Mutating a nanobody against a Rhodobacterales PIN domain protein

An isoleucine on one of the target's helices lay at the centre of the site, where all three CDR loops of the starting nanobody converged. The target was a PIN domain-containing protein from Rhodobacterales, possibly a single domain of it. Every structure and outcome below came from computational prediction, and none was measured.

Target sequence: MKAVLDACVLYPTVLREILQGAAAAGLYDPVFSERILREWVLATAKLGADAPATAVGEAATLRAAFPRALTRERPEIEARLLLPDPNDVHVLATAIASGADAIVTFNAQDFPGHVLAAEGIARKPEILFRPPDEGL

Starting nanobody sequence: QVQLQESGGGLVQAGGSLRLSCAASGSNFTVLAMGWYRQAPGKQRELVAHSIIGMKNYYADSVKGRFTISRDNAKNTVYLQMNSLKPEDTAVYYCNAFVFRPGVLFGEYWGQGTQVTVSS

In silico complex, binder last:
Amino acid sequence: MKAVLDACVLYPTVLREILQGAAAAGLYDPVFSERILREWVLATAKLGADAPATAVGEAATLRAAFPRALTRERPEIEARLLLPDPNDVHVLATAIASGADAIVTFNAQDFPGHVLAAEGIARKPEILFRPPDEGL
Amino acid sequence: QVQLQESGGGLVQAGGSLRLSCAASGSNFTVLAMGWYRQAPGKQRELVAHSIIGMKNYYADSVKGRFTISRDNAKNTVYLQMNSLKPEDTAVYYCNAFVFRPGVLFGEYWGQGTQVTVSS
Repeated sequence: MKAVLDACVLYPTVLREILQGAAAAGLYDPVFSERILREWVLATAKLGADAPATAVGEAATLRAAFPRALTRERPEIEARLLLPDPNDVHVLATAIASGADAIVTFNAQDFPGHVLAAEGIARKPEILFRPPDEGL
Repeated sequence: QVQLQESGGGLVQAGGSLRLSCAASGSNFTVLAMGWYRQAPGKQRELVAHSIIGMKNYYADSVKGRFTISRDNAKNTVYLQMNSLKPEDTAVYYCNAFVFRPGVLFGEYWGQGTQVTVSS
């Protein structure tokens, strides 16, 4: 099973480590793009001035561990897609371009089931992921 | 669906020990991570310890050196060995688990909690 990891599930440290561990164990194949990684890094700015630099290093580690996970951005696919939030279109385009089976995200409402079904993509997991109590 | 059942709580004198257990049950799942949170009356729930597949164990600073988390993967069970207990360790202890299920991907589950009371 191949699944796109949205930036919001990479942001919390404990959840990111769980997703990395499951991929390293061969349970699923992760997919992401440079834009997904950039969105994660930029989101850490609210945690403090040094957090984005730490996240750059963490993103580099993720890239190195899963080199086949990195999927080229596809503006031509993005141009034909319509989602409630146009800022999420690149995530769906990454799923289409990579042949992913699912998208892992906290934002179910941003990926309507009928749009995903039309592209042959399973709905995101039902499970709500919450940040750990002690930070990221 | 996965269900978590904690056990091993109770009343103990300061300086004593307890061992908590949490068993995950259900069908067609793999445990990715298990951990322990605690909540004292009037306080926020806090992470105590967790074990993530392929990672070293994590401990909150307040319990390092006194508590040890371990797993029995064959039984889908996590343990928390609590030594040198202090009255400030008094809380309800909750088991948390993250699982993988084919066709669903990921799930987070919580136990019902087990009371630990440490008397002076």

Residues are numbered sequentially along each chain, without an antibody numbering scheme. The central isoleucine, target I18, was surrounded by binder L32 and A33 from CDR1, I52 from CDR2 and F98 from CDR3. Binder M55 lay against target E17, while binder F100, L105 and F106 reached a neighbouring, mostly nonpolar surface. All mutations were in the binder. Each design was built on and compared with the parent, meaning the best design up to that point.

Design 1, L32N/L105G, ranked far lower than the parent. L32 had rested on target I18 and A22, and L105 on target M1 and P125, but the mutant could not be placed reliably. Asparagine put a polar amide on a nonpolar patch and glycine removed a side chain altogether, so either could have contributed. Both were discarded.

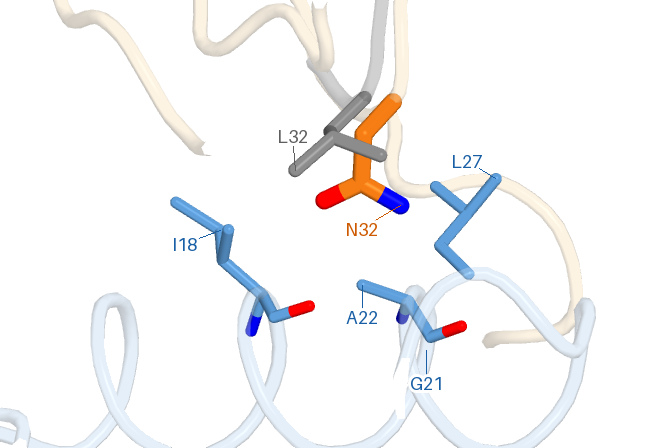
L32N beside target I18, G21, A22 and L27, with the old side chain gray, the new one orange and the target's residues blue. Throughout, dashed lines are the polar contacts of just the one model drawn; only those that persist from model to model count as bonds in the text.

Design 2, I52L/F98M, came out behind in the prediction and was dropped. Position 52 still met target E17 and I18, and position 98 still met target I18 and F129, so the contacts alone did not explain the loss. A branched isoleucine and a rigid ring may simply have fitted around I18 better than their more flexible replacements.

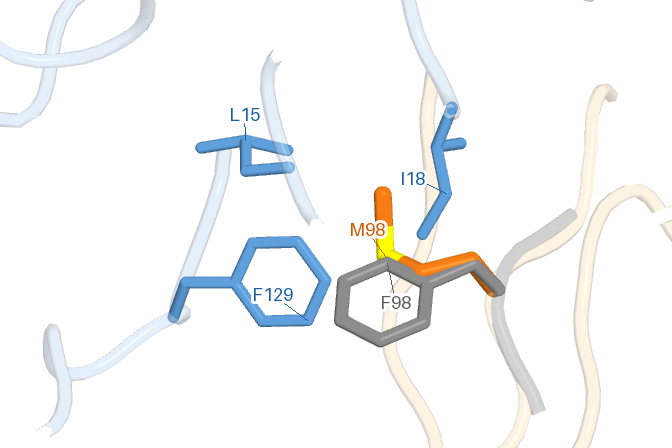
F98M with target L15, I18 and F129.

With F98L/E108I, design 3 was expected to be a much weaker binder. F98 had spanned target I18 and F129, whereas E108 only grazed target L128 and R130. No dependable complex emerged. The mutations removed both a central aromatic ring and a negative charge near a target arginine, and neither was kept.

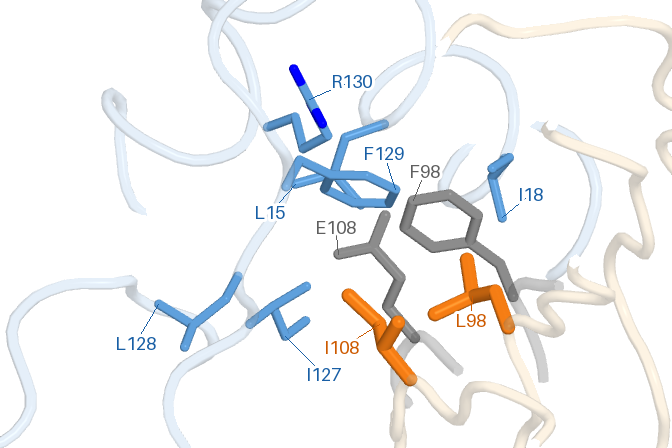
F98L and E108I with target L15, I18, L128, F129 and R130.

Design 4 carried G107L alone and ranked about level with the parent. This CDR3 glycine had brushed target I127, and the leucine made an equally marginal contact with target F129. The position apparently had room for a side chain but little to offer it, so the glycine stayed.

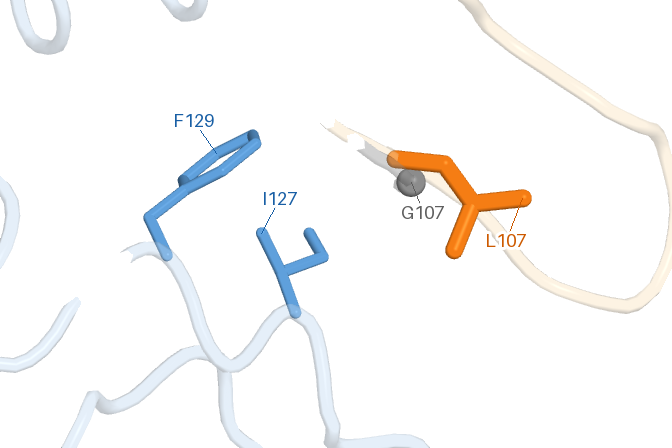
G107L near target I127 and F129.

F100Q/G107D put design 5 far behind in the prediction. F100 had leaned on target L27, and G107 had sat at the edge of target I127. With a polar amide and a carboxylate facing these hydrocarbon side chains, the binder's position became uncertain. Poor chemical matching was a plausible cause at either site, and the parent was retained.

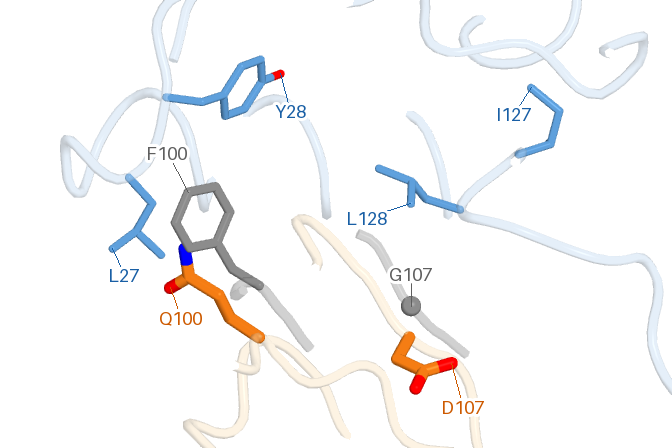
F100Q and G107D with target L27, Y28, I127 and L128.

Design 6, I53T/F100D, also ranked far lower and was set aside. I53 in CDR2 had only skimmed target G21, so the lost contact between F100 and target L27 seemed the likelier problem, especially with a charge taking the ring's place. Without a trustworthy model of the complex, that remained an inference.

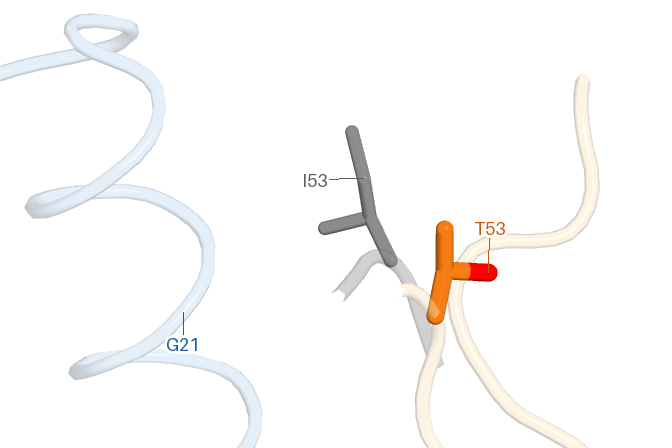
I53T next to target G21.

Design 7, V104A/F106Y, was expected to be a far weaker binder and was not kept. Binder V104 had no lasting contact, but F106 sat among target L19, Y28, V104 and F129. The mutant did not settle convincingly on the target. Tyrosine's hydroxyl may have lacked room or a hydrogen-bond partner in that pocket, although the alanine could also have altered the loop.

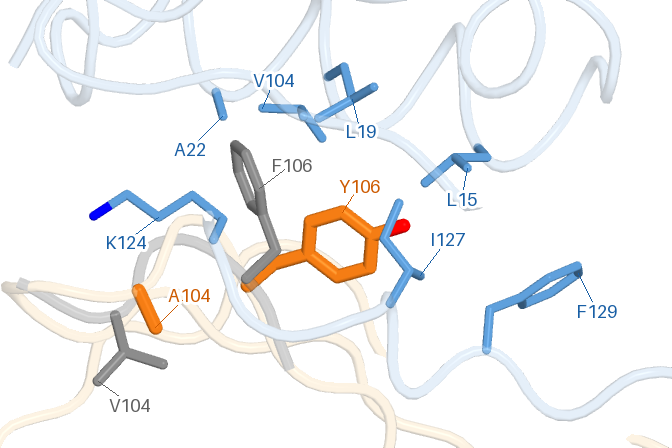
Binder mutations V104A and F106Y with target L15, L19, A22, V104 and F129.

For design 8, M55G/G107Y, the prediction was essentially unchanged. Glycine gave up M55's contact with target E17, and the tyrosine found no stable partner. Elsewhere, binder K56 formed a salt bridge with target E17 and binder Y58 settled against target V14, which may have offset the loss. The parent remained in place.

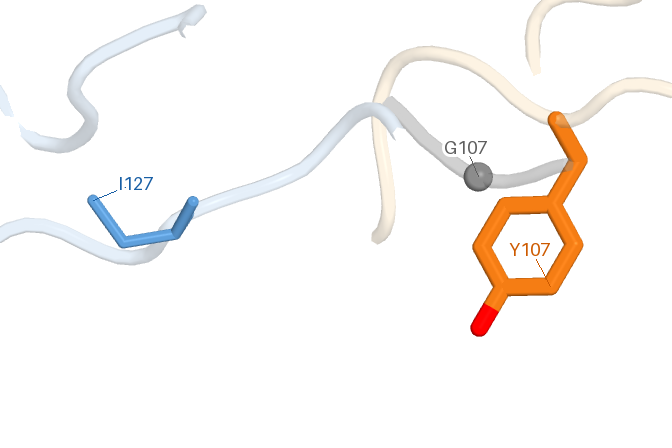
G107Y near target I127.

Design 9, G54L, came out ahead in the prediction. This CDR2 glycine had made no consistent contact, whereas the leucine lay across target A24 and A25, and binder M55 gained a contact with target G21. Small residues leave a flat face on a helix, which a larger nonpolar side chain can cover, and this probably explained the gain. G54L became part of the parent.

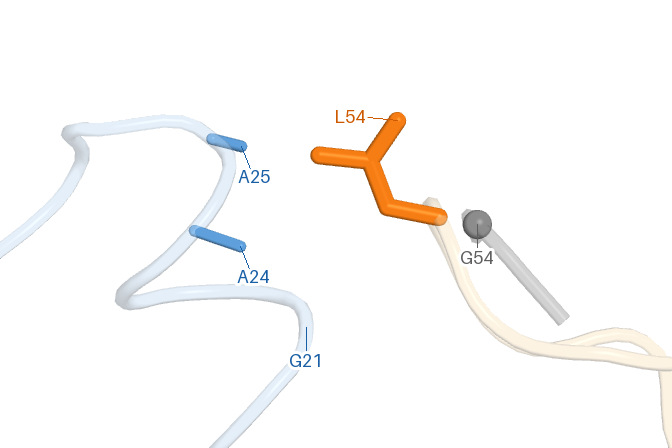
G54L with target G21, A24 and A25.

L32Y/L105V left design 10 ranked far lower. Y32 kept the leucine's contacts with target I18 and A22 and added target L27. Position 105 stayed on target M1 but exchanged target K124 for Y28 and L128. However, the whole binder shifted, and its I53 came off target G21. The bulky tyrosine may have pushed it out of register, though the valine could not be excluded. Neither was adopted.

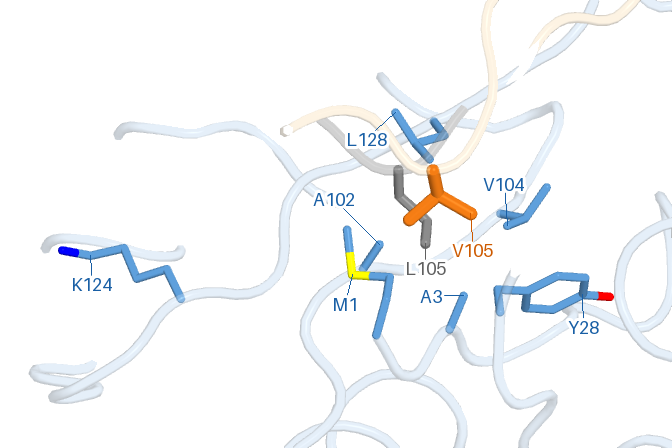
L105V with target M1, Y28, K124 and L128.

Design 11, L54G/E108D, was expected to be a weaker binder and was discarded. Restoring the glycine uncovered target A24 and A25, and binder M55 lost target G21, undoing the contacts gained in design 9. E108 had rested against target F129 in this parent, while the shorter aspartate hardly reached target L128 and R130. The reversion could have been enough to explain the drop, leaving the aspartate's share unclear.

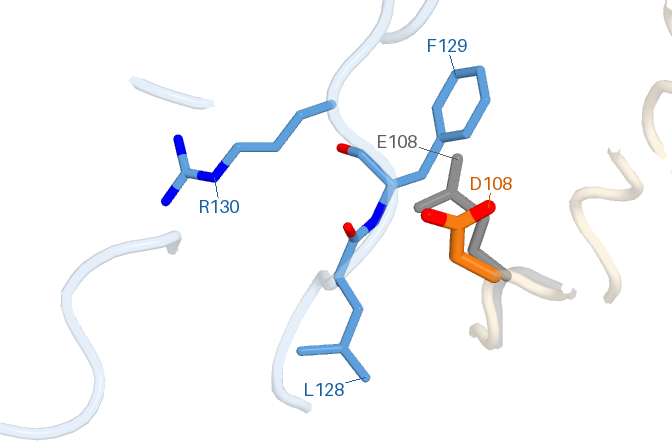
E108D beside target L128, F129 and R130.

Design 12, I53L/F100L, ranked higher and became the parent. L53 kept the isoleucine's contact with target A25 but not G21, L100 took over the ring's place on target L27, and binder L105 moved off target M1. These contacts offered no clear reason for the improvement, and neither mutation could be credited alone. Position 100 evidently did not need to be aromatic.

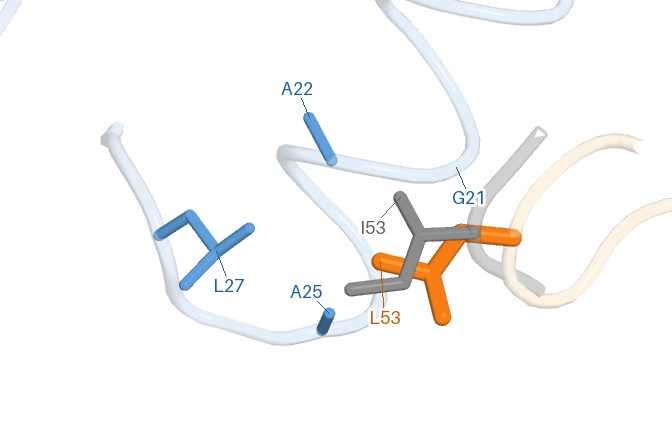
I53L with target G21, A22, A25 and L27.

The single mutation L100D sent design 13 far behind in the prediction. The aspartate still touched target L27, but the binder moved: its L32 left target I18 and its L53 left target A25, while its L105 and F106 picked up target M1 and A22, respectively. A carboxylate is costly to shield from water against a leucine, which probably drove the rearrangement and fitted the results of designs 5 and 6. L100 was retained.

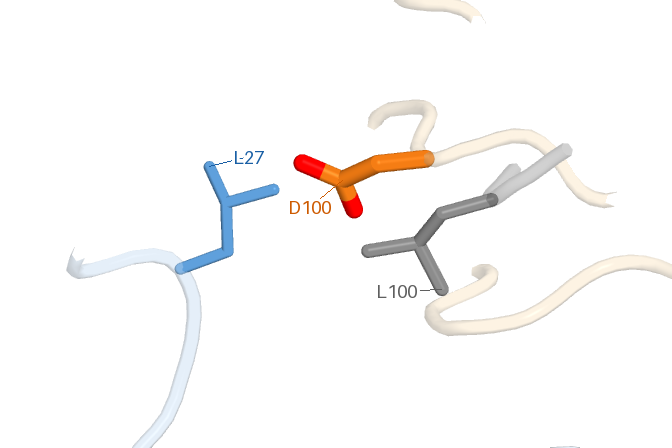
L100D against target L27.

Design 14, M55R/Y58I, was expected to be a stronger binder. Arginine preserved the methionine's contacts with target E17, Q20 and G21 and added a salt bridge to E17, its long chain lying along the helix with a positive charge at the tip. Y58 had no persistent contact in the parent, whereas I58 met target V14 and E17. Either change or both could have helped, and they were carried forward together.

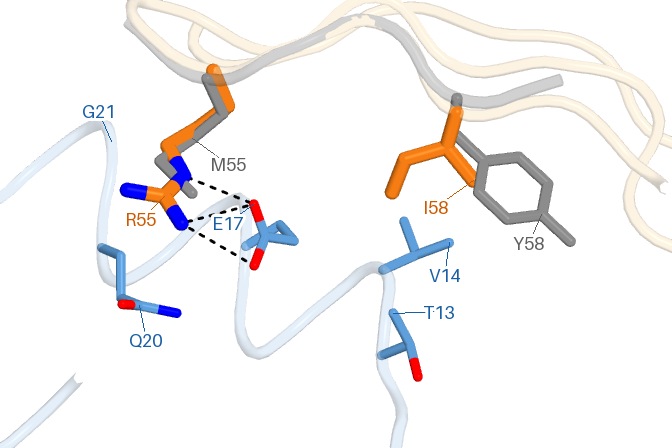
M55R and Y58I with target T13, V14, E17, Q20 and G21.

Design 15, V104L/L105G, ranked much the same as the parent and did not replace it. Binder V104 had touched target E126, and L105 had just reached target L128. Neither replacement held a contact, though binder F106 gained target M1. This part of CDR3 seemed to contribute little, which cast more suspicion on position 32 in designs 1 and 10, although those had different parents.

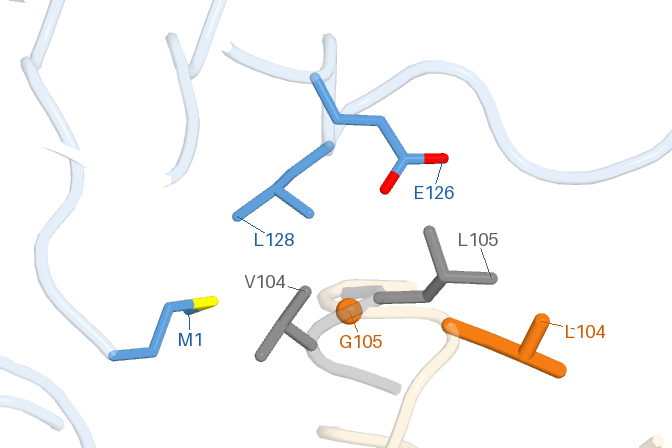
V104L and L105G near target M1, E126 and L128.

With R55L/I58F, design 16 fell far behind in the prediction and was dropped. R55 had paired with target E17, and I58 had fitted against target V14 and E17, but the mutant had no well-defined placement. Leucine could not form the salt bridge, and phenylalanine may have crowded the helix. Earlier parents had managed with methionine and tyrosine here, so lost charge and added bulk did not fully explain so large a fall.

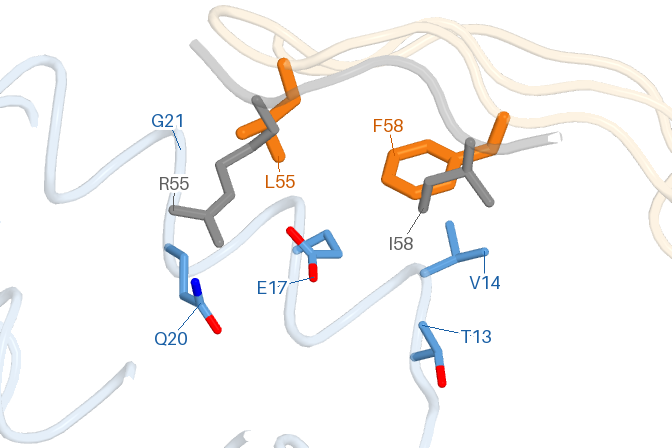
R55L and I58F with target T13, V14, E17, Q20 and G21.

Design 17, H50E/G103A, came out roughly even in the prediction. Glutamate touched target V14 as the histidine had, and position 103 traded a glancing contact with target E126 for one with target R123. Both positions appeared tolerant, unless their effects cancelled, and the parent was left as it was.

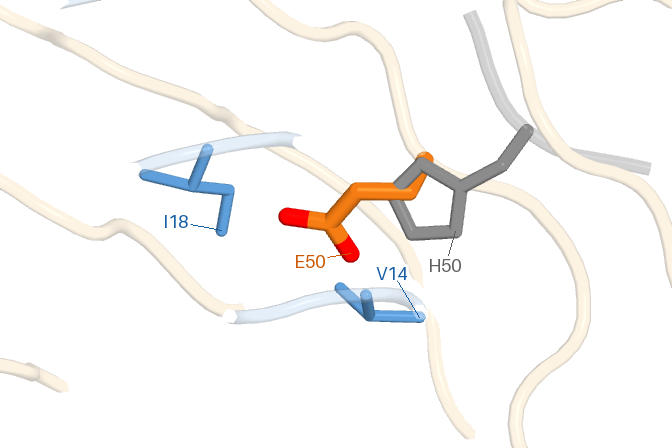
H50E with target V14 and I18.

Design 18, L53F/L100V, ranked lower and was not kept. Phenylalanine reached only target A25, as the leucine had, while the shorter valine scarcely met target L27. Binder F106 gained a contact with target A22. The loss of reach at position 100 was a plausible cause, although the larger ring at 53 may have shared in it.

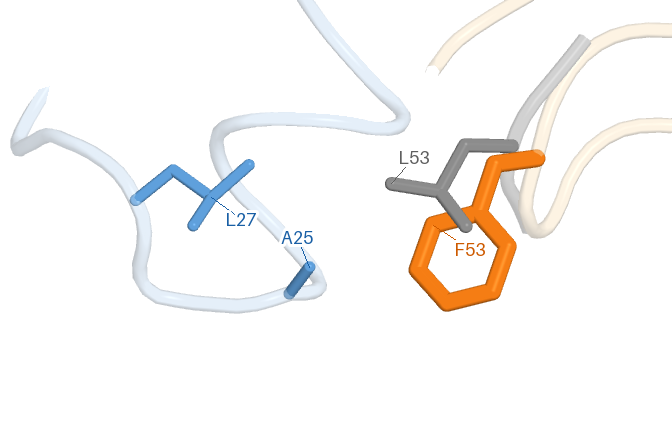
L53F with target A25 and L27.

The best design overall was design 14, which carried I53L/G54L/M55R/Y58I/F100L relative to the start. It ranked far higher than the starting nanobody, and its interface was predicted with confidence.

Final nanobody sequence: QVQLQESGGGLVQAGGSLRLSCAASGSNFTVLAMGWYRQAPGKQRELVAHSILLRKNIYADSVKGRFTISRDNAKNTVYLQMNSLKPEDTAVYYCNAFVLRPGVLFGEYWGQGTQVTVSS

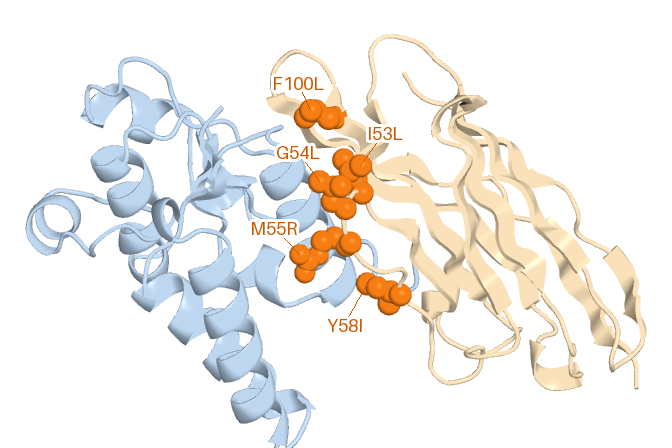
The whole final complex, with the target pale blue, the binder pale orange and the side chains that differ from the start as orange spheres.

The predictions favored a close-fitting nonpolar core around target I18, made of binder L32, A33, I52 and F98, with binder F106 against target L19 and Y28. Every design that altered position 32, 52, 98 or 106 ranked lower, even with conservative substitutions, although each had a second mutation. Binder position 100 was best served by a hydrophobic side chain long enough to reach target L27, with leucine in the top design. Along the helix, the predictions favored leucine at binder 54 over target A24 and A25, leucine at 53 beside it, and isoleucine at 58 on target V14 together with arginine at 55.

Charge suited the rim, where binder R55 paired with target E17 and binder E108 with target R130. Binder positions 50, 103, 104, 105 and 107 accepted some substitutions without a predicted gain. The clearest thing to avoid was a negative charge against target L27. Less certainly, the predictions also disfavored polar groups or altered shapes around target I18, and a hydroxyl on the ring of binder F106.